Biochemist: The target is a DUF1273 domain-containing protein from an Acidobacteriota bacterium.

Target sequence: MIIALAGRRVDAPNAAVERFPEKNLDRVRDEIASFLVTSGAKTLVCAAACGADIIALEQAALLGLRRRIVLPYDRMAFKTSSVIDRPGDWGDRYDRIVAEVDALGDLIEYHHDQDNDETYFATNNDILNQAVELGAELKTETAALVVWNGESRGAADVTGHFREEANRRGMPVTEIITV

Starting minibinder sequence: QTMAELFARLSPEDQAKQLRFLEGLLANYEEARAAGEEDPDEQLEYFERLLAVARGIMERIIERRRQQ

Structure prediction before any mutation:
């Protein structure tokens, strides 16, 4: 089983709306680990943003799964835009995870324009395409995991878009609720 | 507490979920052991890591239920 994942970044300290509060990190981590095992996952495909992505990549490592990281642009720009803009040790965890995955040849850096709002929607398709291609190569099934608060912010919601694209492709979708 | 004692403290619903999880962990271990059978120390470390994951999950479930 190949699992393609998208999910919320951990909430900023002053977030007006809770989408992934820090108090729920441990529960969501445990639910991700349980899903990866009970689904029969052998490979996880996702980006590496702070929150759901990094947590899932760490659980996949503990469980001995293959990990493929899909980034919209280079790893240093992504670290600045999507990892270290939250307090805590996300940057150190990111650096360790990216180095481990890159050493195994599973870091995929695309060349999307960082200033283009469509880049993150394109990244959703890149993640799903990488998962489907690995599934075909390894002759195994693919499914999607969406780690979010269950409520779309509208057409601009990147996580909601990932769920819609997985559904459109006929992939089984599981949701883990972050609130 | 032992793994057996932690498991016994779970509700029947949580026990069913954790049994499926433990069965999946054992399957992962057996598959990895077959693939990397040459290094007993790495196999033991992997097994201990999987047990620590399972124990931690059960402990946190128990704590969350106590707070409800």
């Amino acid at each position: 089983m190949i699992i393609a994942l998208a999910g919320r970044r951990v909430d900023a300290p002053n977030a007006a709306v809770e989408r992934f509060p820090e108090k729920n990190l441990d529960r969501v981590r445990d639910e991700i680990a349980s899903f990866l095992v009970t689904s029969g996952a052998k490979t996880l495909v996702c980006a590496a943003a702070c929150g759901a992505d990094i947590i899932a990549l760490e659980q996949a490592a503990l469980l001995g799964l293959r990990r493929r990281i899909v980034l919209p642009y280079d790893r240093m720009a992504f670290k600045t835009s999507s990892v270290i803009d939250r307090p805590g040790d996300w940057g150190d965890r990111y650096d360790r995870i990216v180095a481990e995955v890159d050493a195994l040849g599973d870091l995929i850096e695309y060349h999307h324009d960082q200033d283009n709002d469509e880049t993150y929607f394109a990244t959703n398709n890149d993640i799903l395409n990488q998962a489907v291609e690995l599934g075909a190569e390894l002759k195994t099934e693919t499914a999607a995991l969406v780690v979010w608060n269950g409520e779309s912010r509208g057409a601009a919601d990147v996580t909601g878009h990932f769920r819609e694209e997985a559904n459109r492709r006929g992939m089984p979708v599981t949701e883990i609720i972050t609130v | 507490q032992t793994m057996a004692e932690l498991f016994a403290r779970l509700s029947p619903e949580d026990q069913a979920k954790q049994l499926r999880f433990l069965e999946g962990l054992l399957a992962n271990y057996e598959e990895a052991r077959a693939a990397g059978e040459e290094d007993p120390d790495e196999q033991l470390e992997y097994f201990e890591r999987l047990l620590a994951v399972a124990r931690g999950i059960m402990e946190r479930i128990i704590e969350r239920r106590r707070q409800q």

Structural biologist: The structures and binding effects here are model predictions, so experiments might show something different.

Biochemist: The first design changes binder Tyr29 to His. What happens?

Structural biologist: Tyr29, on helix 2, has no consistent contact with the target. The mutation is predicted to diminish binding sharply, and the binder can no longer be placed with confidence. The contacts don't explain why. The starting sequence remains the current lead.

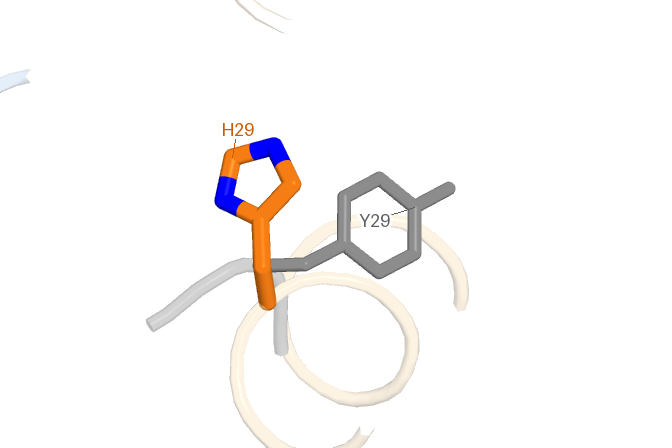
Binder Tyr29 to His is overlaid on the earlier pose, with the old side chain gray and the new one orange; target residues, blue when shown, are too distant to draw. These views use one predicted model apiece and draw its polar contacts as dashes; the discussion ignores those that don't recur across predictions.

Biochemist: What about binder Gln43 to Leu?

Structural biologist: Gln43 sits on helix 3, also without a steady partner on the target. This mutation is predicted to boost binding, and the design becomes the current lead. Leu43 makes no lasting contact either, so the benefit may be indirect, perhaps through leucine's tendency to favor a helix.

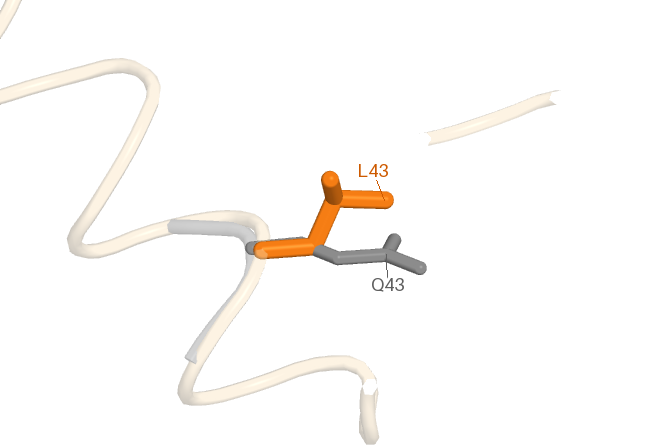
Binder Gln43 to Leu is shown, with no target residue near enough to draw.

Biochemist: With Leu43 in place, how does binder Phe21 to Tyr fare?

Structural biologist: Phe21, on helix 2, rests against target Ser34 and Val37. Tyrosine is predicted to diminish binding greatly, so Phe21 stays. No reliable bound arrangement emerges. Tyrosine adds only a hydroxyl, which suggests that this spot tolerates extra length or polarity poorly.

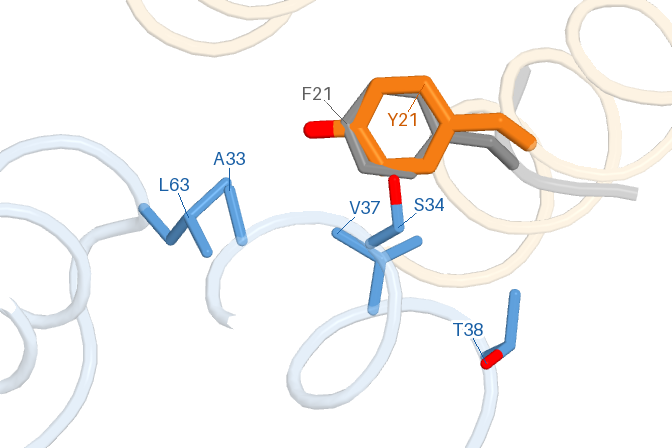
Binder Phe21 to Tyr is shown with target Ala33, Ser34, Val37, Thr38 and Leu63.

Biochemist: And binder Gly24 to Val, a turn along that helix?

Structural biologist: Gly24 only grazes target Val37. Predicted binding is much diminished, and the mutation is dropped. The binder's placement becomes uncertain. Glycine has no side chain, so a branched valine may take up room that helix 2 needs to approach the target.

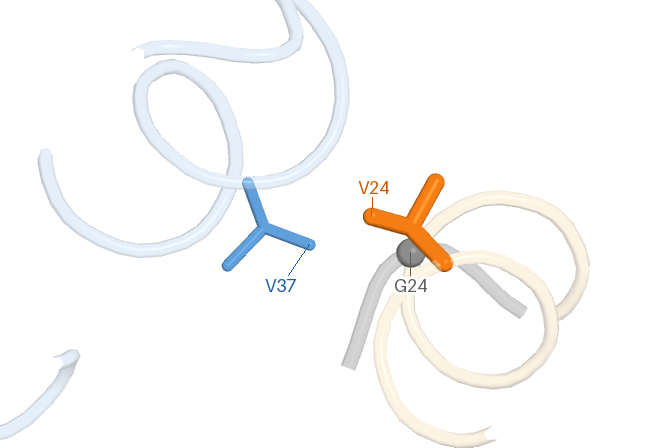
Binder Gly24 to Val appears beside target Val37.

Biochemist: What does binder Phe21 to Val do?

Structural biologist: It removes the ring lying against target Ser34 and Val37, and is predicted to leave binding about the same. Val21 keeps the contact with Ser34 but loses Val37. A smaller nonpolar group apparently serves here, although the current lead keeps Phe21.

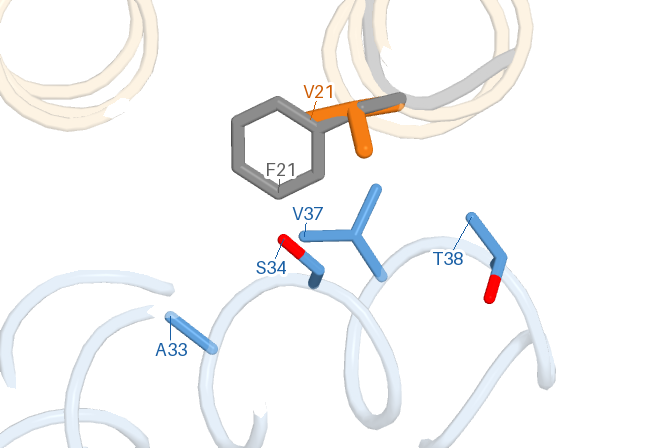
Binder Phe21 to Val is shown with target Ala33, Ser34, Val37 and Thr38.

Biochemist: How about binder Ile57 to Arg?

Structural biologist: Ile57, on helix 3, lies against target Asp30. The mutation is predicted to diminish binding heavily and isn't kept. Arg57 just brushes target Ser34 and forms no salt bridge with Asp30. It probably gives up isoleucine's compact packing for little return: opposite charges pair well only when the geometry allows.

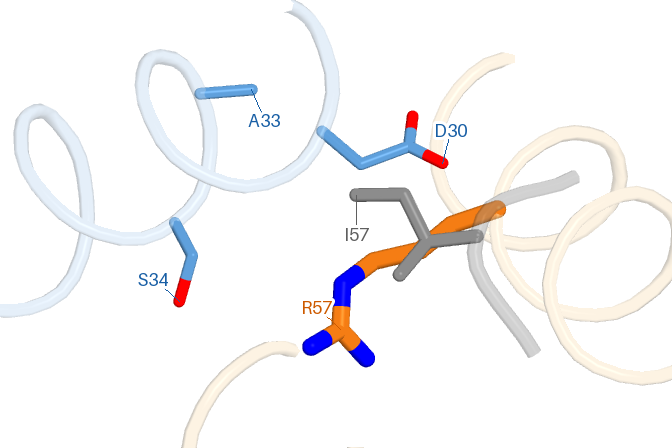
Binder Ile57 to Arg appears with target Asp30, Ala33 and Ser34.

Biochemist: What follows from binder Val53 to Leu?

Structural biologist: Val53, on helix 3, touches target Leu62. Leucine is predicted to boost binding, and it joins Leu43 in the current lead. Leu53 reaches both Ala33 and Leu62 on the target, although binder Leu50 loses its contact with target Leu63. The longer nonpolar side chain likely fills this hydrophobic patch more fully.

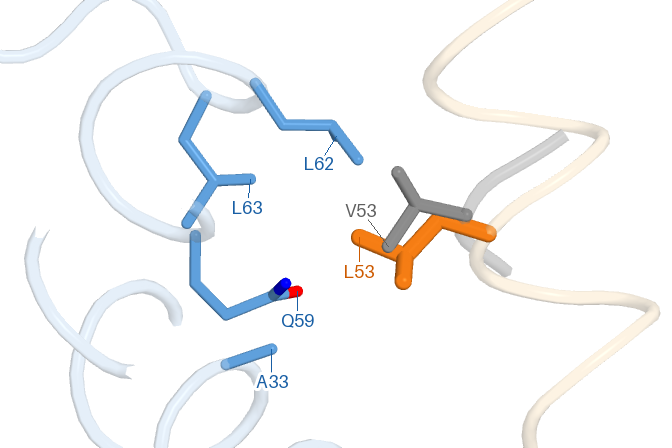
Binder Val53 to Leu is shown among target Ala33, Gln59, Leu62 and Leu63.

Biochemist: On that background, what about binder Phe21 to Trp?

Structural biologist: Phe21 still meets target Ser34 and Val37. With tryptophan, predicted binding is strongly diminished, so the current lead stands. The design has no dependable docking position, plausibly because the double ring is too bulky for a site where phenylalanine and valine both fit.

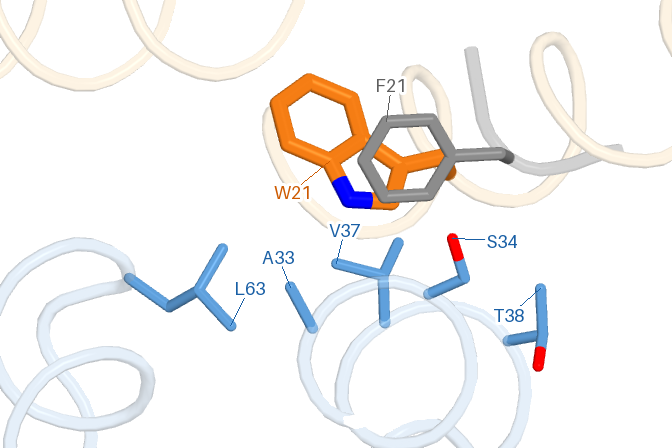
Binder Phe21 to Trp appears with target Ala33, Ser34, Val37, Thr38 and Leu63.

Biochemist: And binder Leu25 to Thr?

Structural biologist: Leu25, on helix 2, leans on target Val37. The mutation is predicted to diminish binding severely, and Leu25 is retained. How the variant would sit on the target is unclear. Threonine is shorter, more polar and less suited to a helix, so it may both uncover Val37 and unsettle helix 2.

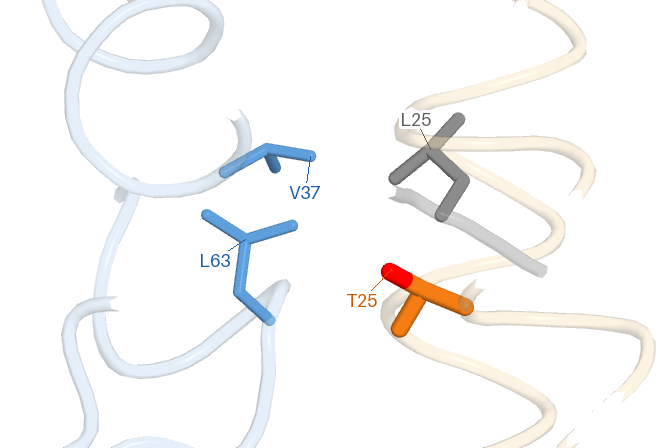
Binder Leu25 to Thr is overlaid on the earlier pose, near target Val37 and Leu63.

Biochemist: What happens with binder Arg64 to Glu?

Structural biologist: Arg64, on helix 3, lies along target Arg27, and in the starting design it also forms a salt bridge with target Asp30. Reversing the charge is predicted to diminish binding greatly, so Arg64 stays. There is no convincing model of the complex. Glutamate could in principle pair with Arg27, but repulsion from Asp30 and lost packing may matter more.

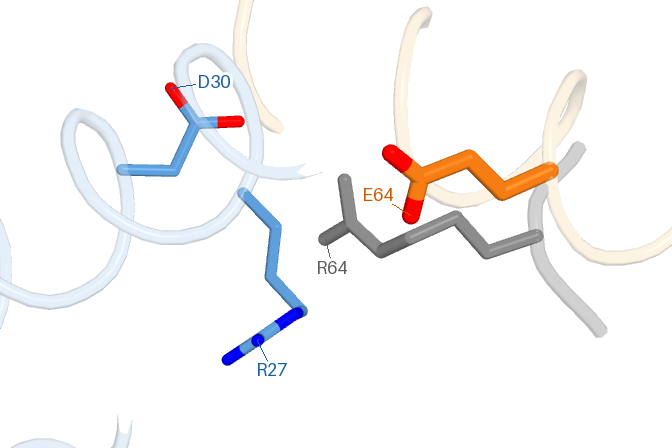
Binder Arg64 to Glu is shown with target Arg27 and Asp30.

Biochemist: How does binder Phe21 to Tyr behave now that Leu53 is present?

Structural biologist: Phe21 has the same target partners, Ser34 and Val37. Again the mutation is predicted to diminish binding sharply, and it is set aside. This time Tyr21 is modelled against both residues, so the contacts alone don't account for the loss. Partly burying the hydroxyl may carry a cost.

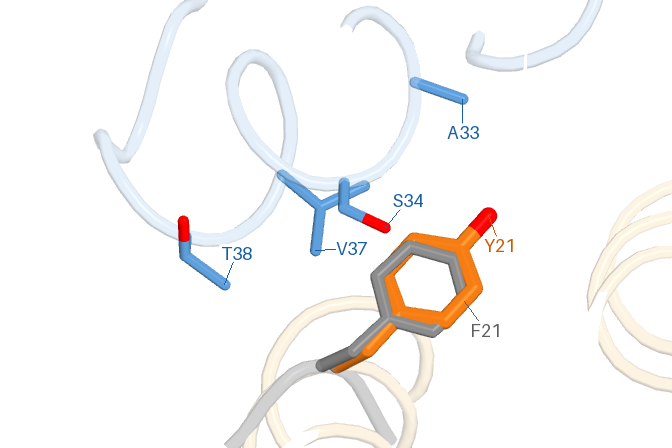
Binder Phe21 to Tyr appears beside target Ala33, Ser34, Val37 and Thr38.

Biochemist: What about binder Leu53 to Asn?

Structural biologist: Leu53 spans target Ala33 and Leu62. Asparagine is predicted to diminish binding by a wide margin, and the current lead keeps leucine. The variant finds no clear seat on the target. The two side chains are similar in size, which suggests that a polar amide is a poor match for this nonpolar patch.

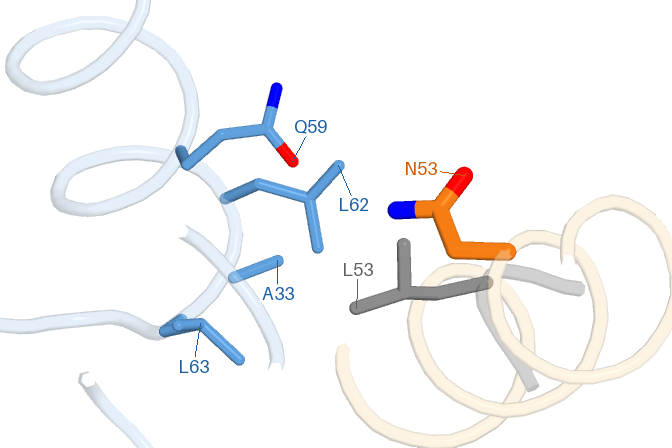
Binder Leu53 to Asn is overlaid on the earlier pose, with target Ala33, Gln59, Leu62 and Leu63.

Biochemist: And binder Phe21 to Arg?

Structural biologist: This replaces the ring against target Ser34 and Val37 with a long, charged chain. Predicted binding is greatly diminished, so the mutation isn't carried forward. The bound orientation is unresolved. Taken with the other substitutions, this points to a preference for a nonpolar side chain no larger than phenylalanine.

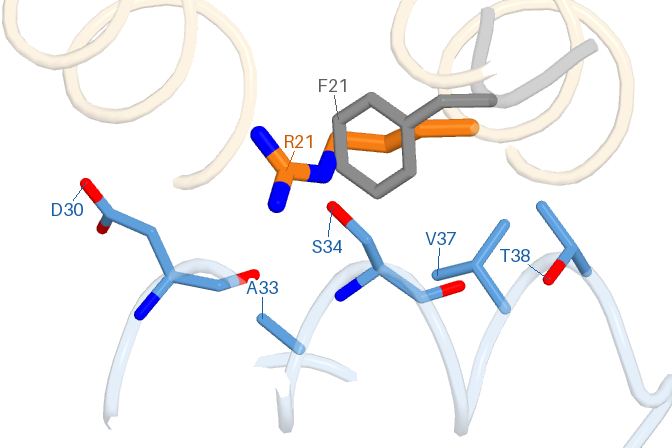
Binder Phe21 to Arg is overlaid on the earlier pose, with target Asp30, Ala33, Ser34, Val37 and Thr38.

Biochemist: What does binder Asn28 to Leu do?

Structural biologist: In the current lead, Asn28 on helix 2 makes only glancing contact with target Val37 and Lys42. The mutation is predicted to boost binding, and this design takes over as the current lead. Leu28 settles against target Leu63, and binder Leu50 regains its contact with that residue. Trading a loosely engaged amide for leucine probably extends the hydrophobic cluster, with both helices now covering Leu63.

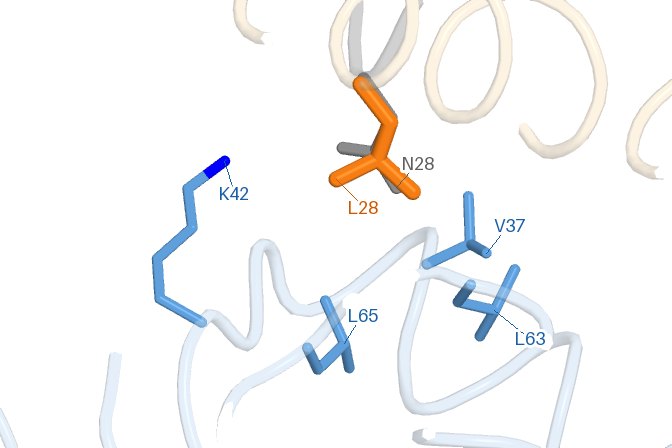
Binder Asn28 to Leu is shown with target Val37, Lys42, Leu63 and Leu65.

Biochemist: With Leu28 included, how does binder Phe21 to Val fare?

Structural biologist: Phe21 continues to touch target Ser34 and Val37. Predicted binding is essentially unchanged, and the current lead stays as it is. As before, Val21 contacts only Ser34. The ring's contact with Val37 seems dispensable, perhaps because binder Leu25 also covers that residue.

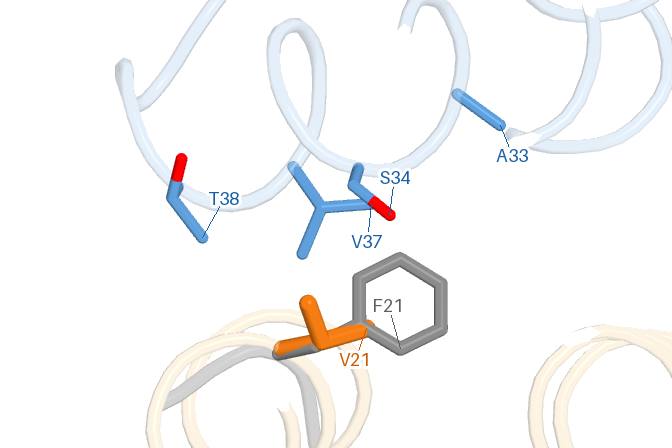
Binder Phe21 to Val appears with target Ala33, Ser34, Val37 and Thr38.

Biochemist: What about binder Met3 to Ile?

Structural biologist: Met3 is on helix 1 and has no regular contact with the target. The mutation is predicted to make little difference to binding and isn't adopted. Ile3 doesn't engage the target either, consistent with a mild nonpolar swap away from the interface.

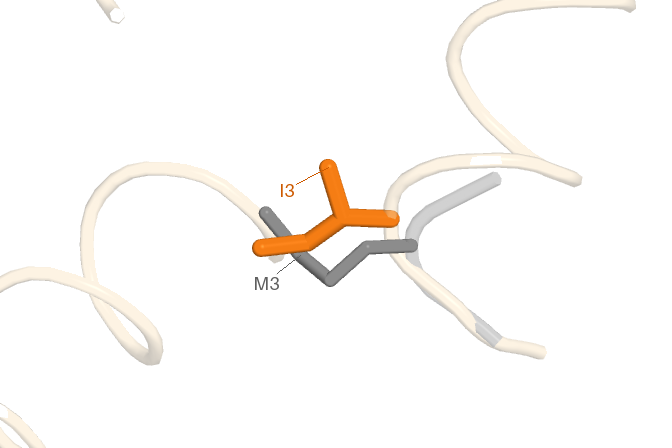
Binder Met3 to Ile is shown, with no target residue close enough to include.

Biochemist: And binder Arg55 to Lys?

Structural biologist: Arg55 is on helix 3 but lacks a stable target partner. Binding is predicted to hold about level, so Arg55 remains. Lys55 has no such partner either, and it preserves the positive charge, which probably explains why little changes.

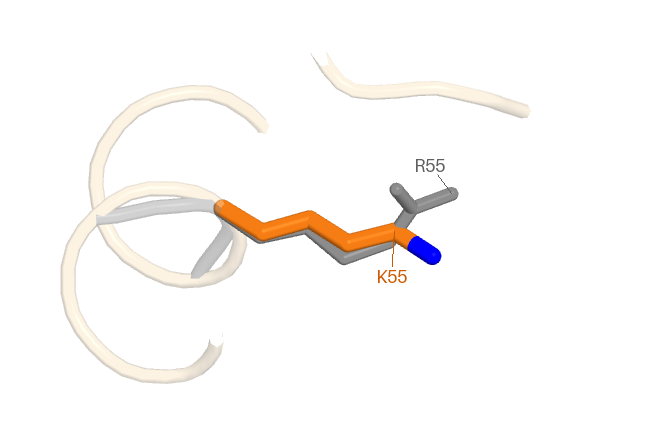
Binder Arg55 to Lys is shown, with the target too far away to draw.

Biochemist: What does binder Tyr29 to His do in the current lead?

Structural biologist: Tyr29 still makes no consistent target contact. Here the mutation is predicted to leave binding much the same, and it isn't kept. His29 gains no contact, while binder Arg64 loses its salt bridge with target Asp30. The same mutation causes a large predicted loss in the starting design, so the improved binder may be more tolerant, though the contacts don't establish why.

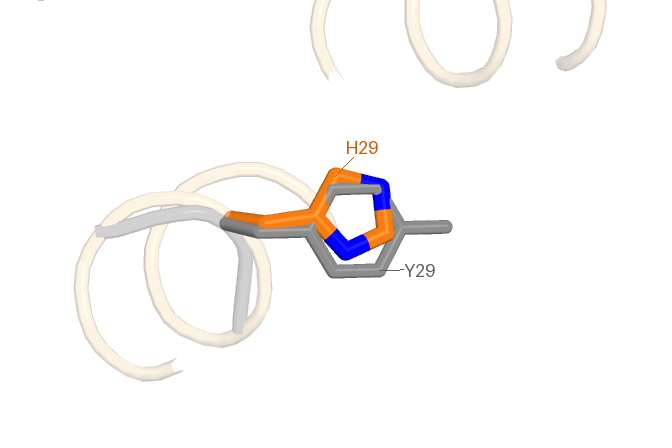
Binder Tyr29 to His is shown, with no target residue within drawing range.

Biochemist: Which design comes out best overall?

Structural biologist: The one combining Gln43 to Leu, Val53 to Leu and Asn28 to Leu. Together they are predicted to boost binding greatly over the start, and the interface is modelled with confidence.

Final sequence: QTMAELFARLSPEDQAKQLRFLEGLLALYEEARAAGEEDPDELLEYFERLLALARGIMERIIERRRQQ

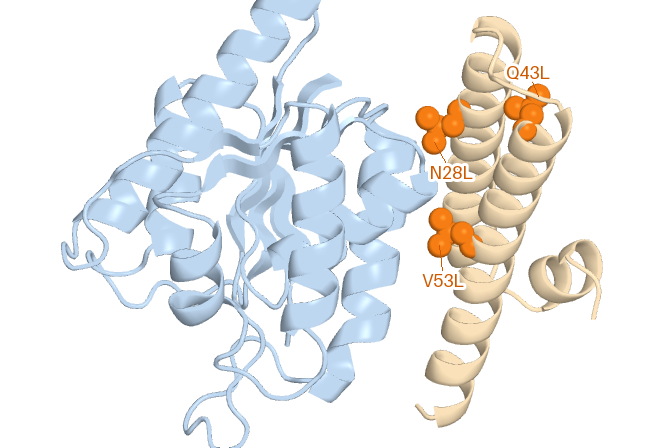
The whole final complex shows the target in pale blue and the binder in pale orange, with side chains that differ from the start as orange spheres.

Biochemist: So what does this target want from a binder?

Structural biologist: The predictions favor a nonpolar face across binder helices 2 and 3. Leu25 covers target Val37; Leu28, Tyr46 and Leu50 gather around target Leu63; and Leu53 meets target Leu62. Leucine does better than asparagine at binder position 28, and better than valine or asparagine at 53. Position 21, beside target Ser34, accepts phenylalanine or valine. Leucine is also favored at 43, without a direct contact.

Polar contacts border this face. Binder Tyr46 and Arg49 hydrogen-bond to the backbone of target Leu63 and Leu62, respectively. Binder Glu31 pairs with target Lys42, while binder Arg60 and Arg64 form salt bridges with target Asp30. Of these binder residues only Arg64 is varied, so the importance of the others is inferred from the structure.

On the binder, the predictions argue against tyrosine, tryptophan or arginine at 21, valine in place of Gly24, threonine at 25, asparagine at 53, arginine in place of Ile57, and glutamate at 64. They favor nonpolar side chains sized to the available space, with positive charge kept at the edge beside target Asp30.